# Antibody variants against a CGCGG family RiPP protein

The target was a CGCGG family rSAM-modified RiPP protein from Bacillales: MHQDWSVDLEHNEYEYDKNLIIVDGIKAVEETAPGYYVNLVTASNFGNPDEYLTPLLIERFGKTIETKFIDQCGCGGYVLRVWKLK

The starting antibody Fv (chains numbered sequentially and prefixed H: for heavy and L: for light, with target residues unprefixed) was: VH: EVQLLESGGGLVQPGGSLRLSCAASGFTDDDYVDSWVRQAPGKGLEWVSSILDGFDYTYYADSVKGRFTISRDNSKNTLYLQMNSLRAEDTAVYYCARWIPYDYETDEDEEVWGQGTTVTVSS VL: QAVLTQPASLSASPGASASLTCTLRSGISIHIQDVYWYQQKPGSPPQYLLRYYSDSDKQQGSGVPSRFSGSKDASANAGILLISGLQSEDEADYYCMIVARQSSVFGGGTKLTVL

Backbone model:
Amino acid sequence: MHQDWSVDLEHNEYEYDKNLIIVDGIKAVEETAPGYYVNLVTASNFGNPDEYLTPLLIERFGKTIETKFIDQCGCGGYVLRVWKLK
Amino acid sequence: EVQLLESGGGLVQPGGSLRLSCAASGFTDDDYVDSWVRQAPGKGLEWVSSILDGFDYTYYADSVKGRFTISRDNSKNTLYLQMNSLRAEDTAVYYCARWIPYDYETDEDEEVWGQGTTVTVSS
Amino acid sequence: QAVLTQPASLSASPGASASLTCTLRSGISIHIQDVYWYQQKPGSPPQYLLRYYSDSDKQQGSGVPSRFSGSKDASANAGILLISGLQSEDEADYYCMIVARQSSVFGGGTKLTVL
């Protein structure tokens, strides 16, 4: 089975709480096995996650991750892909 | 030639235990995702459990959490599924599957499945 | 909990195309999901066919003919497997799968009959 995955950080409480996006985004990267990625799908009203989330992920995980902003989905959310490196 | 071969299926009473084995051969890499997937008679596929990079990364379907344990013995190239507190709804063919990481030289993914082993839980 | 719904059966003629749908329940967008497709012939284990995320981010399984392709229908919130140039050997059960919260979720499967 493939183990690259996606997490919805866009709806409900996430629309109103950028800190919750950050906390749960970090948790999703922690839960991602080395050699795999997670798509972090963030609420659009906080803008591109490269501006507020990516710097925090790089600070926390350093050389163990790579990140790429992929696109904005048709639902309006932003997709930040985070690879957990081996 | 790569192969997966399941064994250890059989008839067991409800509440009983069974350990399935999946012997791997012909693989050269160490970075696999190994999974158990089951199929009840006349039904669709149901993912059961996966293991990544040894025992630190294990995942279970809600229907089996607390009852089933996935493990891998790299010295024997063998994947295991320990099944406890078995129920009638666990009756299925159990497949093991191994995902081989993406090869960017060939631009292809590969996933190898075994032939399956049958577990029947009946009183 | 994610749920994938597939029609139970579909029939198509040899040489035609079949479009197999895999609908994800509301509240979760198919756009953010890698969608995986599997083929299973009677008496055999499943075989991996392909992954589709977008036209620029997709993967064919080893040895899988190019007449098998993936897409998405955003208005239906569905992944799609397109099989063109249908052959009698394409008669099989087809499953979609996504990975959500580290759990793999299969659709119920579609039996494709080639008449």

All structures and outcomes here were computed by a structure prediction model, and none was measured in an experiment.

Candidate 1. L:S29F, in CDR-L1, made predicted binding much stronger than in the starting design. The serine had only grazed C75, whereas the phenylalanine rested against H11. Hydrogen bonds also appeared from L:H31 to E10 and from L:D34 to N39, suggesting that the ring helped seat the whole loop, although L:R51 came near the similarly charged R81. This candidate became the reference, the design on which further mutations were made and judged.

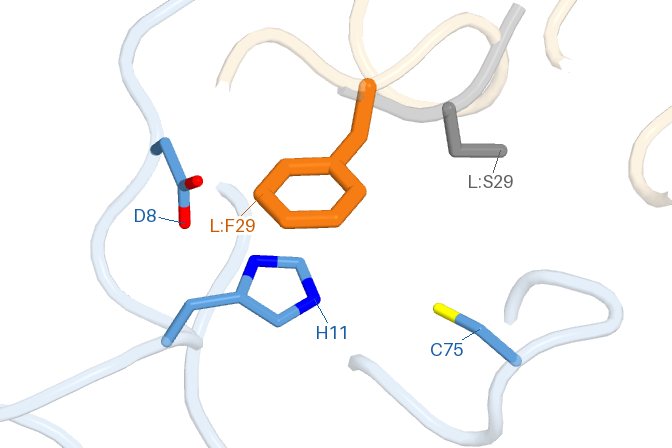
L:S29F near D8, H11 and C75, with the old side chain gray, the new one orange and target residues blue. Dashes in these pictures mark polar contacts in a single prediction; the text follows the consensus of the predictions, so the two can differ.

Candidate 2. With L:F29K, predicted affinity fell sharply. Lysine found no lasting partner, and the H11 contact disappeared along with the hydrogen bonds to E10 and N39. A flexible, charged chain was apparently a poor substitute for an aromatic face, and L:F29 stayed.

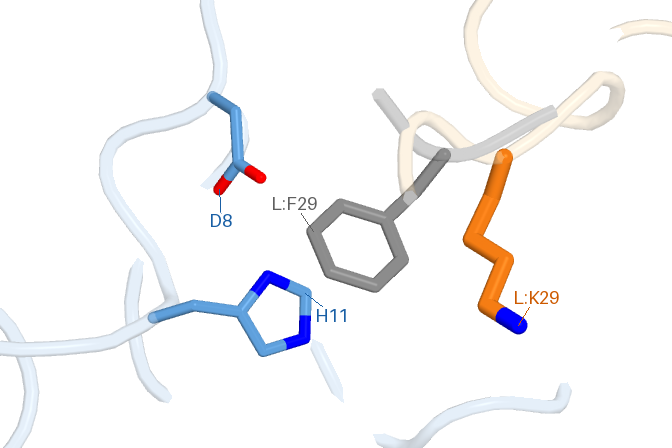
L:F29K beside target residues D8 and H11.

Candidate 3. The CDR-L3 pair L:V99W and L:S104I was predicted to bind far worse and was dropped. The valine had sat against Q3 and W5, while the serine skimmed M1, H2 and Q3. The model could not place this variant reliably, so crowding of the target's N-terminus by the larger side chains was only a possible explanation.

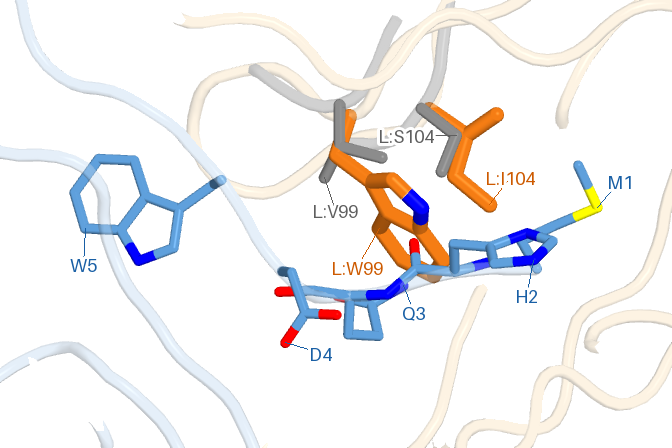
L:V99W and L:S104I laid onto the reference pose, with target residues M1 through W5.

Candidate 4. H:Y104R, in CDR-H3, left predicted affinity about the same. The tyrosine had made no consistent contact, and the arginine only just reached E66. The opposite charges probably met too loosely to matter, and the reference was kept.

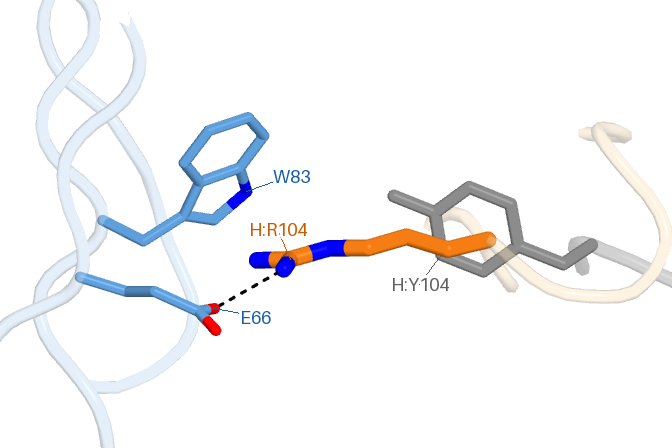
H:Y104R near target residues E66 and W83.

Candidate 5. Predicted affinity rose with H:P101R and H:Y104I, both in CDR-H3. Neither old residue had engaged the target steadily. Now H:R101 formed a salt bridge with D4 and a hydrogen bond to the G35 backbone, while H:I104 lay against the hydrophobic ring of W83. Contacts around M1, H2 and Q3 also shifted. Either mutation could have supplied the gain, and both entered the reference.

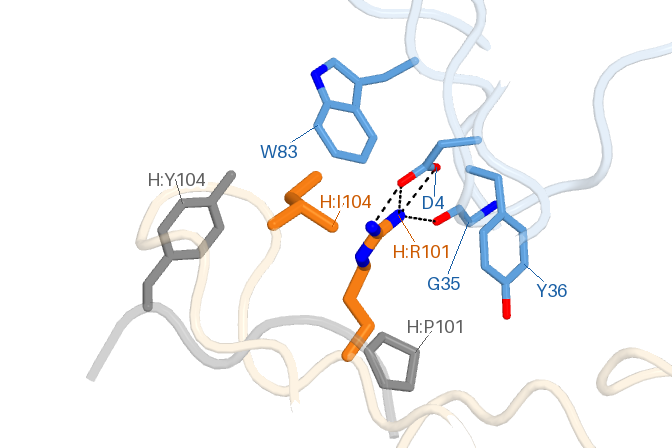
H:P101R and H:Y104I with target residues D4, G35, Y36 and W83.

Candidate 6. Combining H:I104R with L:F29S weakened predicted binding, so neither was kept. The arginine stayed against W83 and added a salt bridge to E66. The serine, however, gave up H11, and its loop lost the hydrogen bonds to E10 and N39 and the contact with C73. Given candidate 1, the missing phenylalanine was the likelier cause, though this pair did not isolate it.

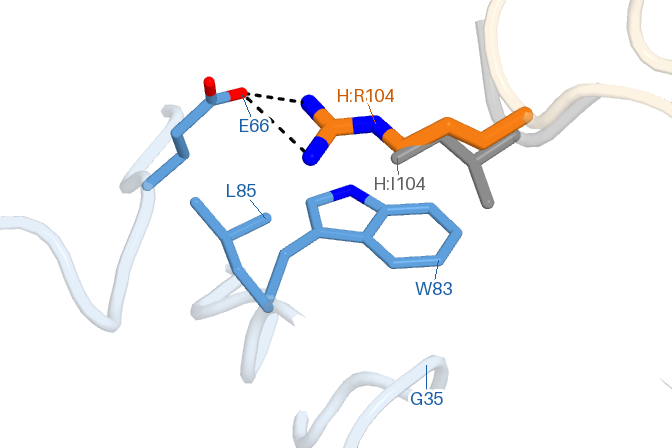
H:I104R among target residues G35, E66, W83 and L85.

Candidate 7. H:Y57T in CDR-H2 and L:D34N in CDR-L1 together made little difference to predicted binding. Threonine lost the tyrosine's contacts with A33 and P34, and asparagine kept the hydrogen bond to Y37 but not to N39. Among other shifts, H:W99 gained contact with Q3 and Y36, so the losses may have been either minor or offset. The reference stood.

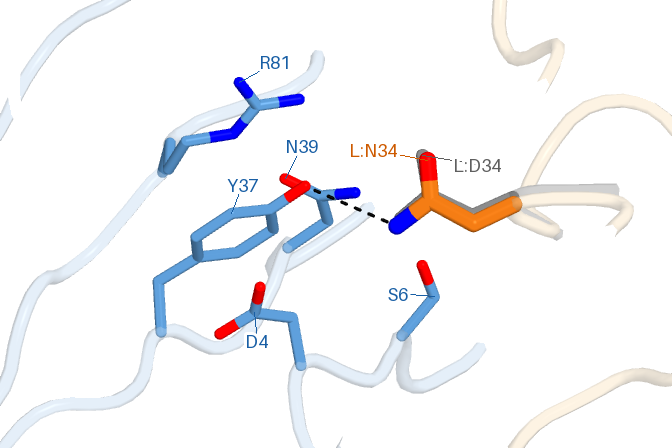
L:D34N with nearby target residues including Y37 and N39.

Candidate 8. The design carrying H:L52I in CDR-H2 and L:Y53R in CDR-L2 was predicted to bind better and became the reference. Isoleucine touched Q3 and Y36, as leucine had. Arginine kept the tyrosine's contact with V79, lost N39 and sat close to R81, normally an unfavorable pairing of charges. Elsewhere, L:I32 reached H11 and L:D34 lost its hydrogen bond to Y37. These contacts did not clearly explain the gain.

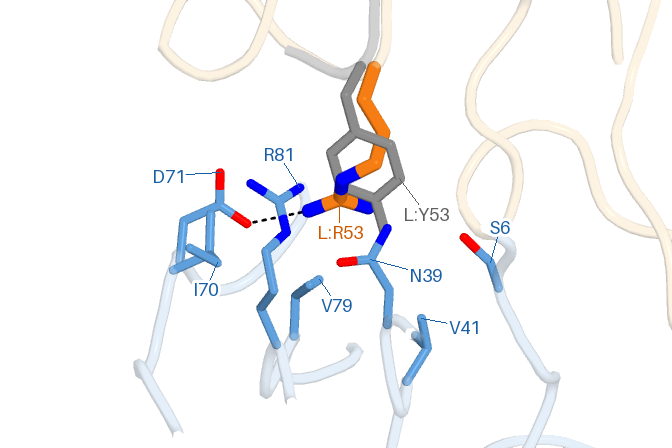
L:Y53R with target residues including N39, D71, V79 and R81.

Candidate 9. Predicted affinity was lower after the CDR-L2 mutations L:R53M and L:D57Q, which were set aside. Methionine held on to V79 and removed the positive charge beside R81. Glutamine touched I70 but replaced the aspartate's salt bridge to R81 with a hydrogen bond. Losing that charge pair was a plausible cost, although the mutations were not tested separately.

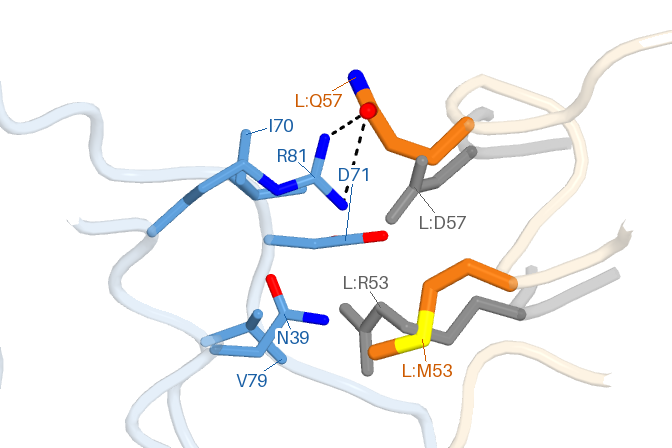
L:R53M and L:D57Q with target residues including I70, V79 and R81.

Candidate 10. L:I32F, in CDR-L1, made the antibody less likely to bind, by the model. The backbone hydrogen bond to S6 and the contacts with D8 and V41 survived, but contact with H11 went, as did the hydrogen bond from L:H31 to E10. The bulkier ring may have nudged the loop out of position, and isoleucine was retained.

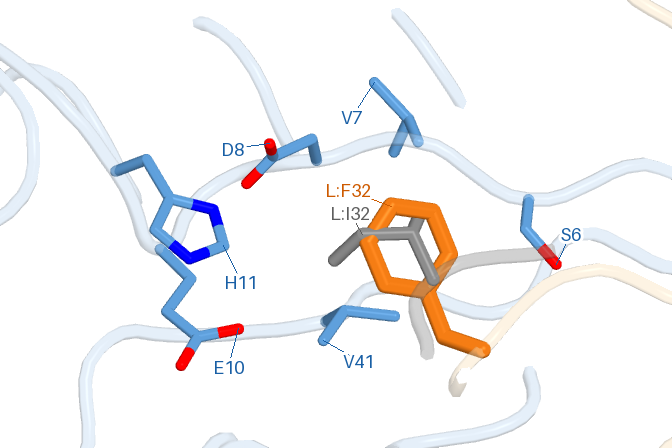
L:I32F with target residues including S6, D8, E10, H11 and V41.

Candidate 11. With H:Y59R in CDR-H2 and H:W99Y in CDR-H3, predicted affinity held roughly steady. Arginine hydrogen-bonded to Q3, where tyrosine had simply rested against it. H:Y99 still covered M1, H2 and Y36 but lacked the tryptophan's hydrogen bond to H2. Keeping the same partners seemed to be enough, and the reference did not change.

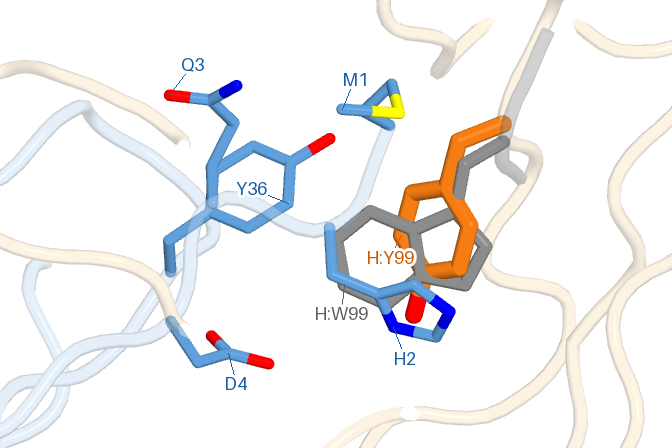
H:W99Y beside target residues M1 through D4 and Y36.

Candidate 12. The pairing of H:V33Y in CDR-H1 with H:I52T was predicted to bind about as well as the reference and was not adopted. Tyrosine added M1 and H2 to the valine's contacts with Q3 and Y36, while threonine kept Y36 and let go of Q3. Growth at one position may have balanced shrinkage at the other.

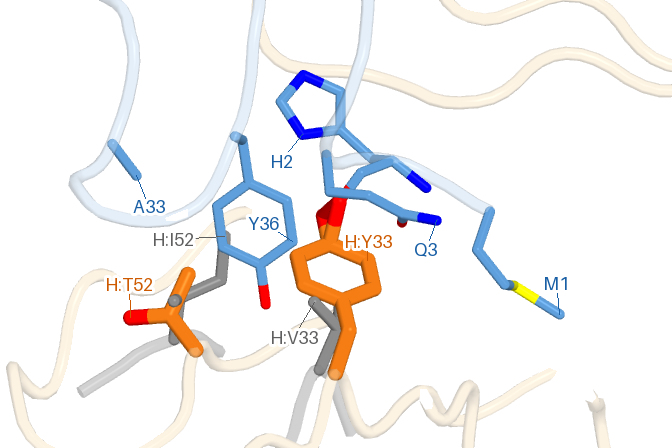
H:V33Y and H:I52T with target residues M1, H2, Q3, A33 and Y36.

Candidate 13. Predicted binding was weaker with H:R101I. Isoleucine leaned on Y36, but its hydrocarbon side chain could supply neither the salt bridge to D4 nor the hydrogen bond to the G35 backbone. This single mutation suggested that the arginine's polar contacts mattered in their own right, and H:R101 remained.

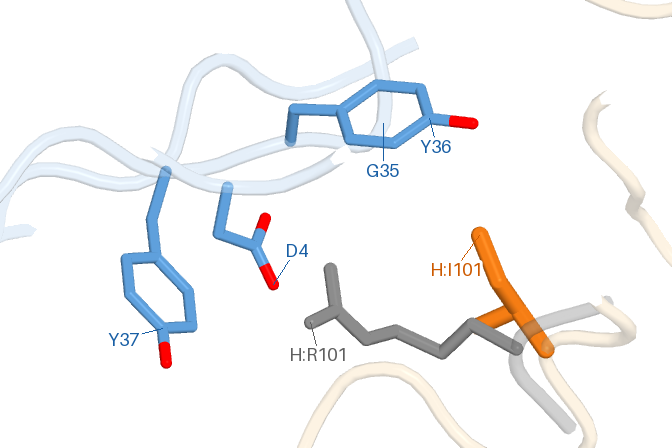
H:R101I near target residues D4, G35, Y36 and Y37.

Candidate 14. L:I32T produced no clear change in predicted affinity and was not carried forward. Threonine preserved the contacts with S6, D8 and V41 while losing H11, so the loss of H11 alone probably did not account for candidate 10. Threonine branches at its beta carbon, as isoleucine does, and that shape may have been what suited the site.

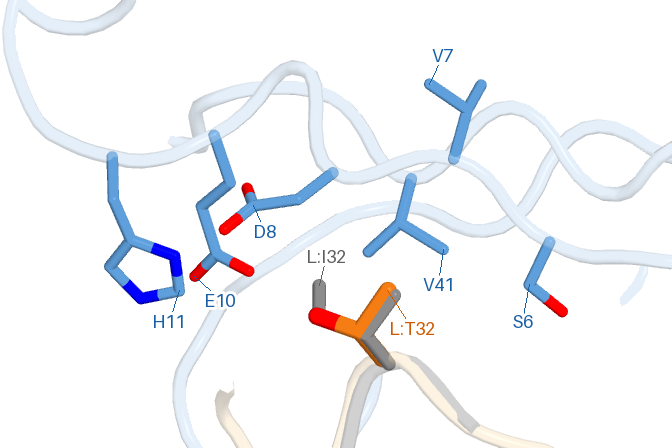
L:I32T with target residues including S6, D8, H11 and V41.

Candidate 15. H:S35R in CDR-H1, together with H:R101K, sent predicted affinity far lower, and both were discarded. The serine had nestled against M1 and hydrogen-bonded to its backbone, whereas arginine merely brushed Q3. H:W99 also lost M1, and L:Y36 lost H2. Lysine kept the D4 salt bridge and touched G35 and Y36, but without the backbone hydrogen bond. Disruption around M1 looked a likely cause, though the lysine may have shared the blame.

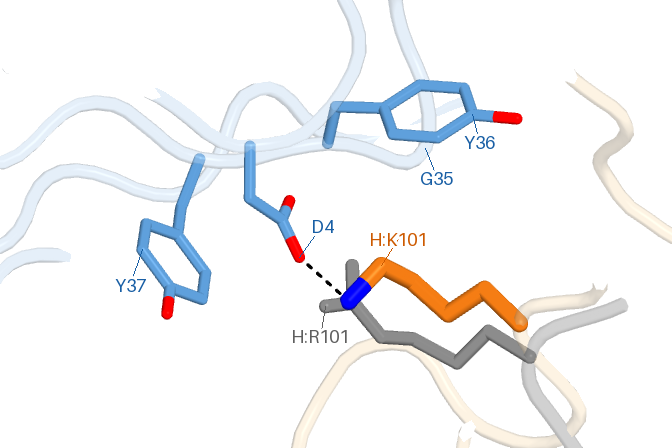
H:R101K near target residues D4, G35, Y36 and Y37.

Candidate 16. Predicted affinity fell with H:I52L and L:I32L, so both isoleucines stayed. H:L52 retained Q3 and Y36 and added A33, while L:L32 retained S6, D8 and V41 and lost H11. Leucine lacks beta branching, which fitted the pattern at L:32, but this candidate also undid part of candidate 8, leaving the cause unresolved.

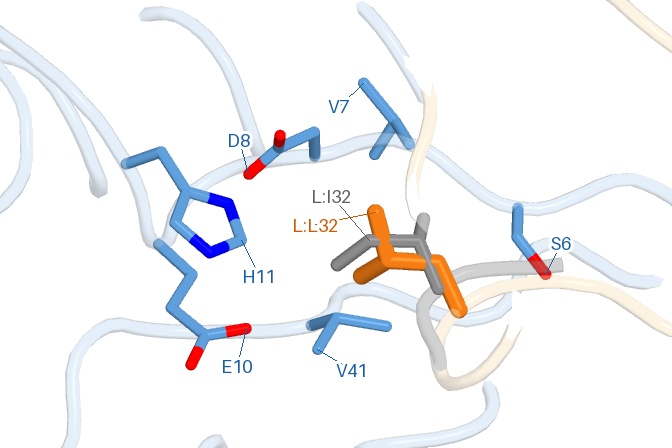
L:I32L with target residues including S6, D8, H11 and V41.

Candidate 17. After H:W99V, predicted binding was essentially unchanged, and the reference was kept. Valine still touched M1 and H2 but gave up Y36 and the hydrogen bond to H2. In line with candidate 11, this position seemed to need only nonpolar contact with the target's N-terminus.

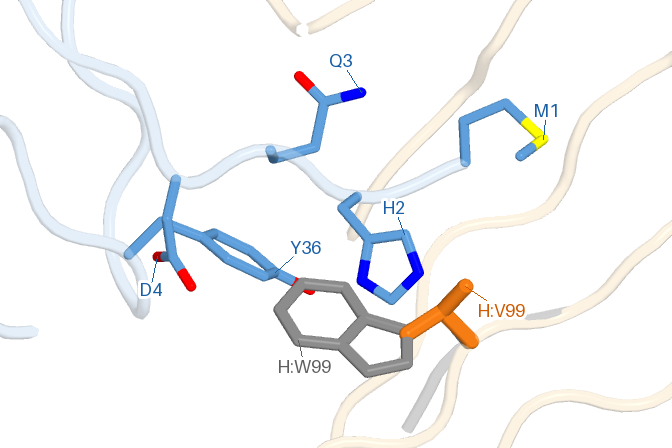
H:W99V beside target residues M1 through D4 and Y36.

The best design overall was candidate 8, which carried H:L52I, H:P101R, H:Y104I, L:S29F and L:Y53R. Its interface was modelled with confidence, and its predicted affinity was far higher than that of the start. Its sequence was: VH: EVQLLESGGGLVQPGGSLRLSCAASGFTDDDYVDSWVRQAPGKGLEWVSSIIDGFDYTYYADSVKGRFTISRDNSKNTLYLQMNSLRAEDTAVYYCARWIRYDIETDEDEEVWGQGTTVTVSS VL: QAVLTQPASLSASPGASASLTCTLRSGIFIHIQDVYWYQQKPGSPPQYLLRYRSDSDKQQGSGVPSRFSGSKDASANAGILLISGLQSEDEADYYCMIVARQSSVFGGGTKLTVL

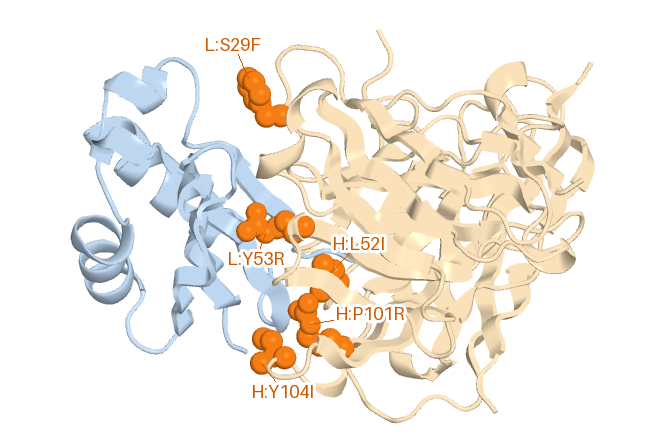
The whole final complex, with the target pale blue, the binder pale orange and side chains that differ from the start as orange spheres.

Against this target, the predictions most clearly favored an aromatic ring at L:29 against H11 and an arginine at H:101 reaching D4 and the G35 backbone. They also leaned toward a beta-branched residue at L:32. Evidence from paired mutations, which was less certain, supported a small polar residue at H:35 beside M1, an acidic one at L:57 facing R81, isoleucine at H:104 against W83, and H:I52 together with L:R53. H:99 tolerated a much smaller side chain.

The changes to avoid, by the model, were serine or lysine at L:29, a bulky ring at L:32, a purely hydrophobic residue at H:101 and, more tentatively, large side chains at H:35, L:99 or L:104, where the antibody closed around the target's N-terminus.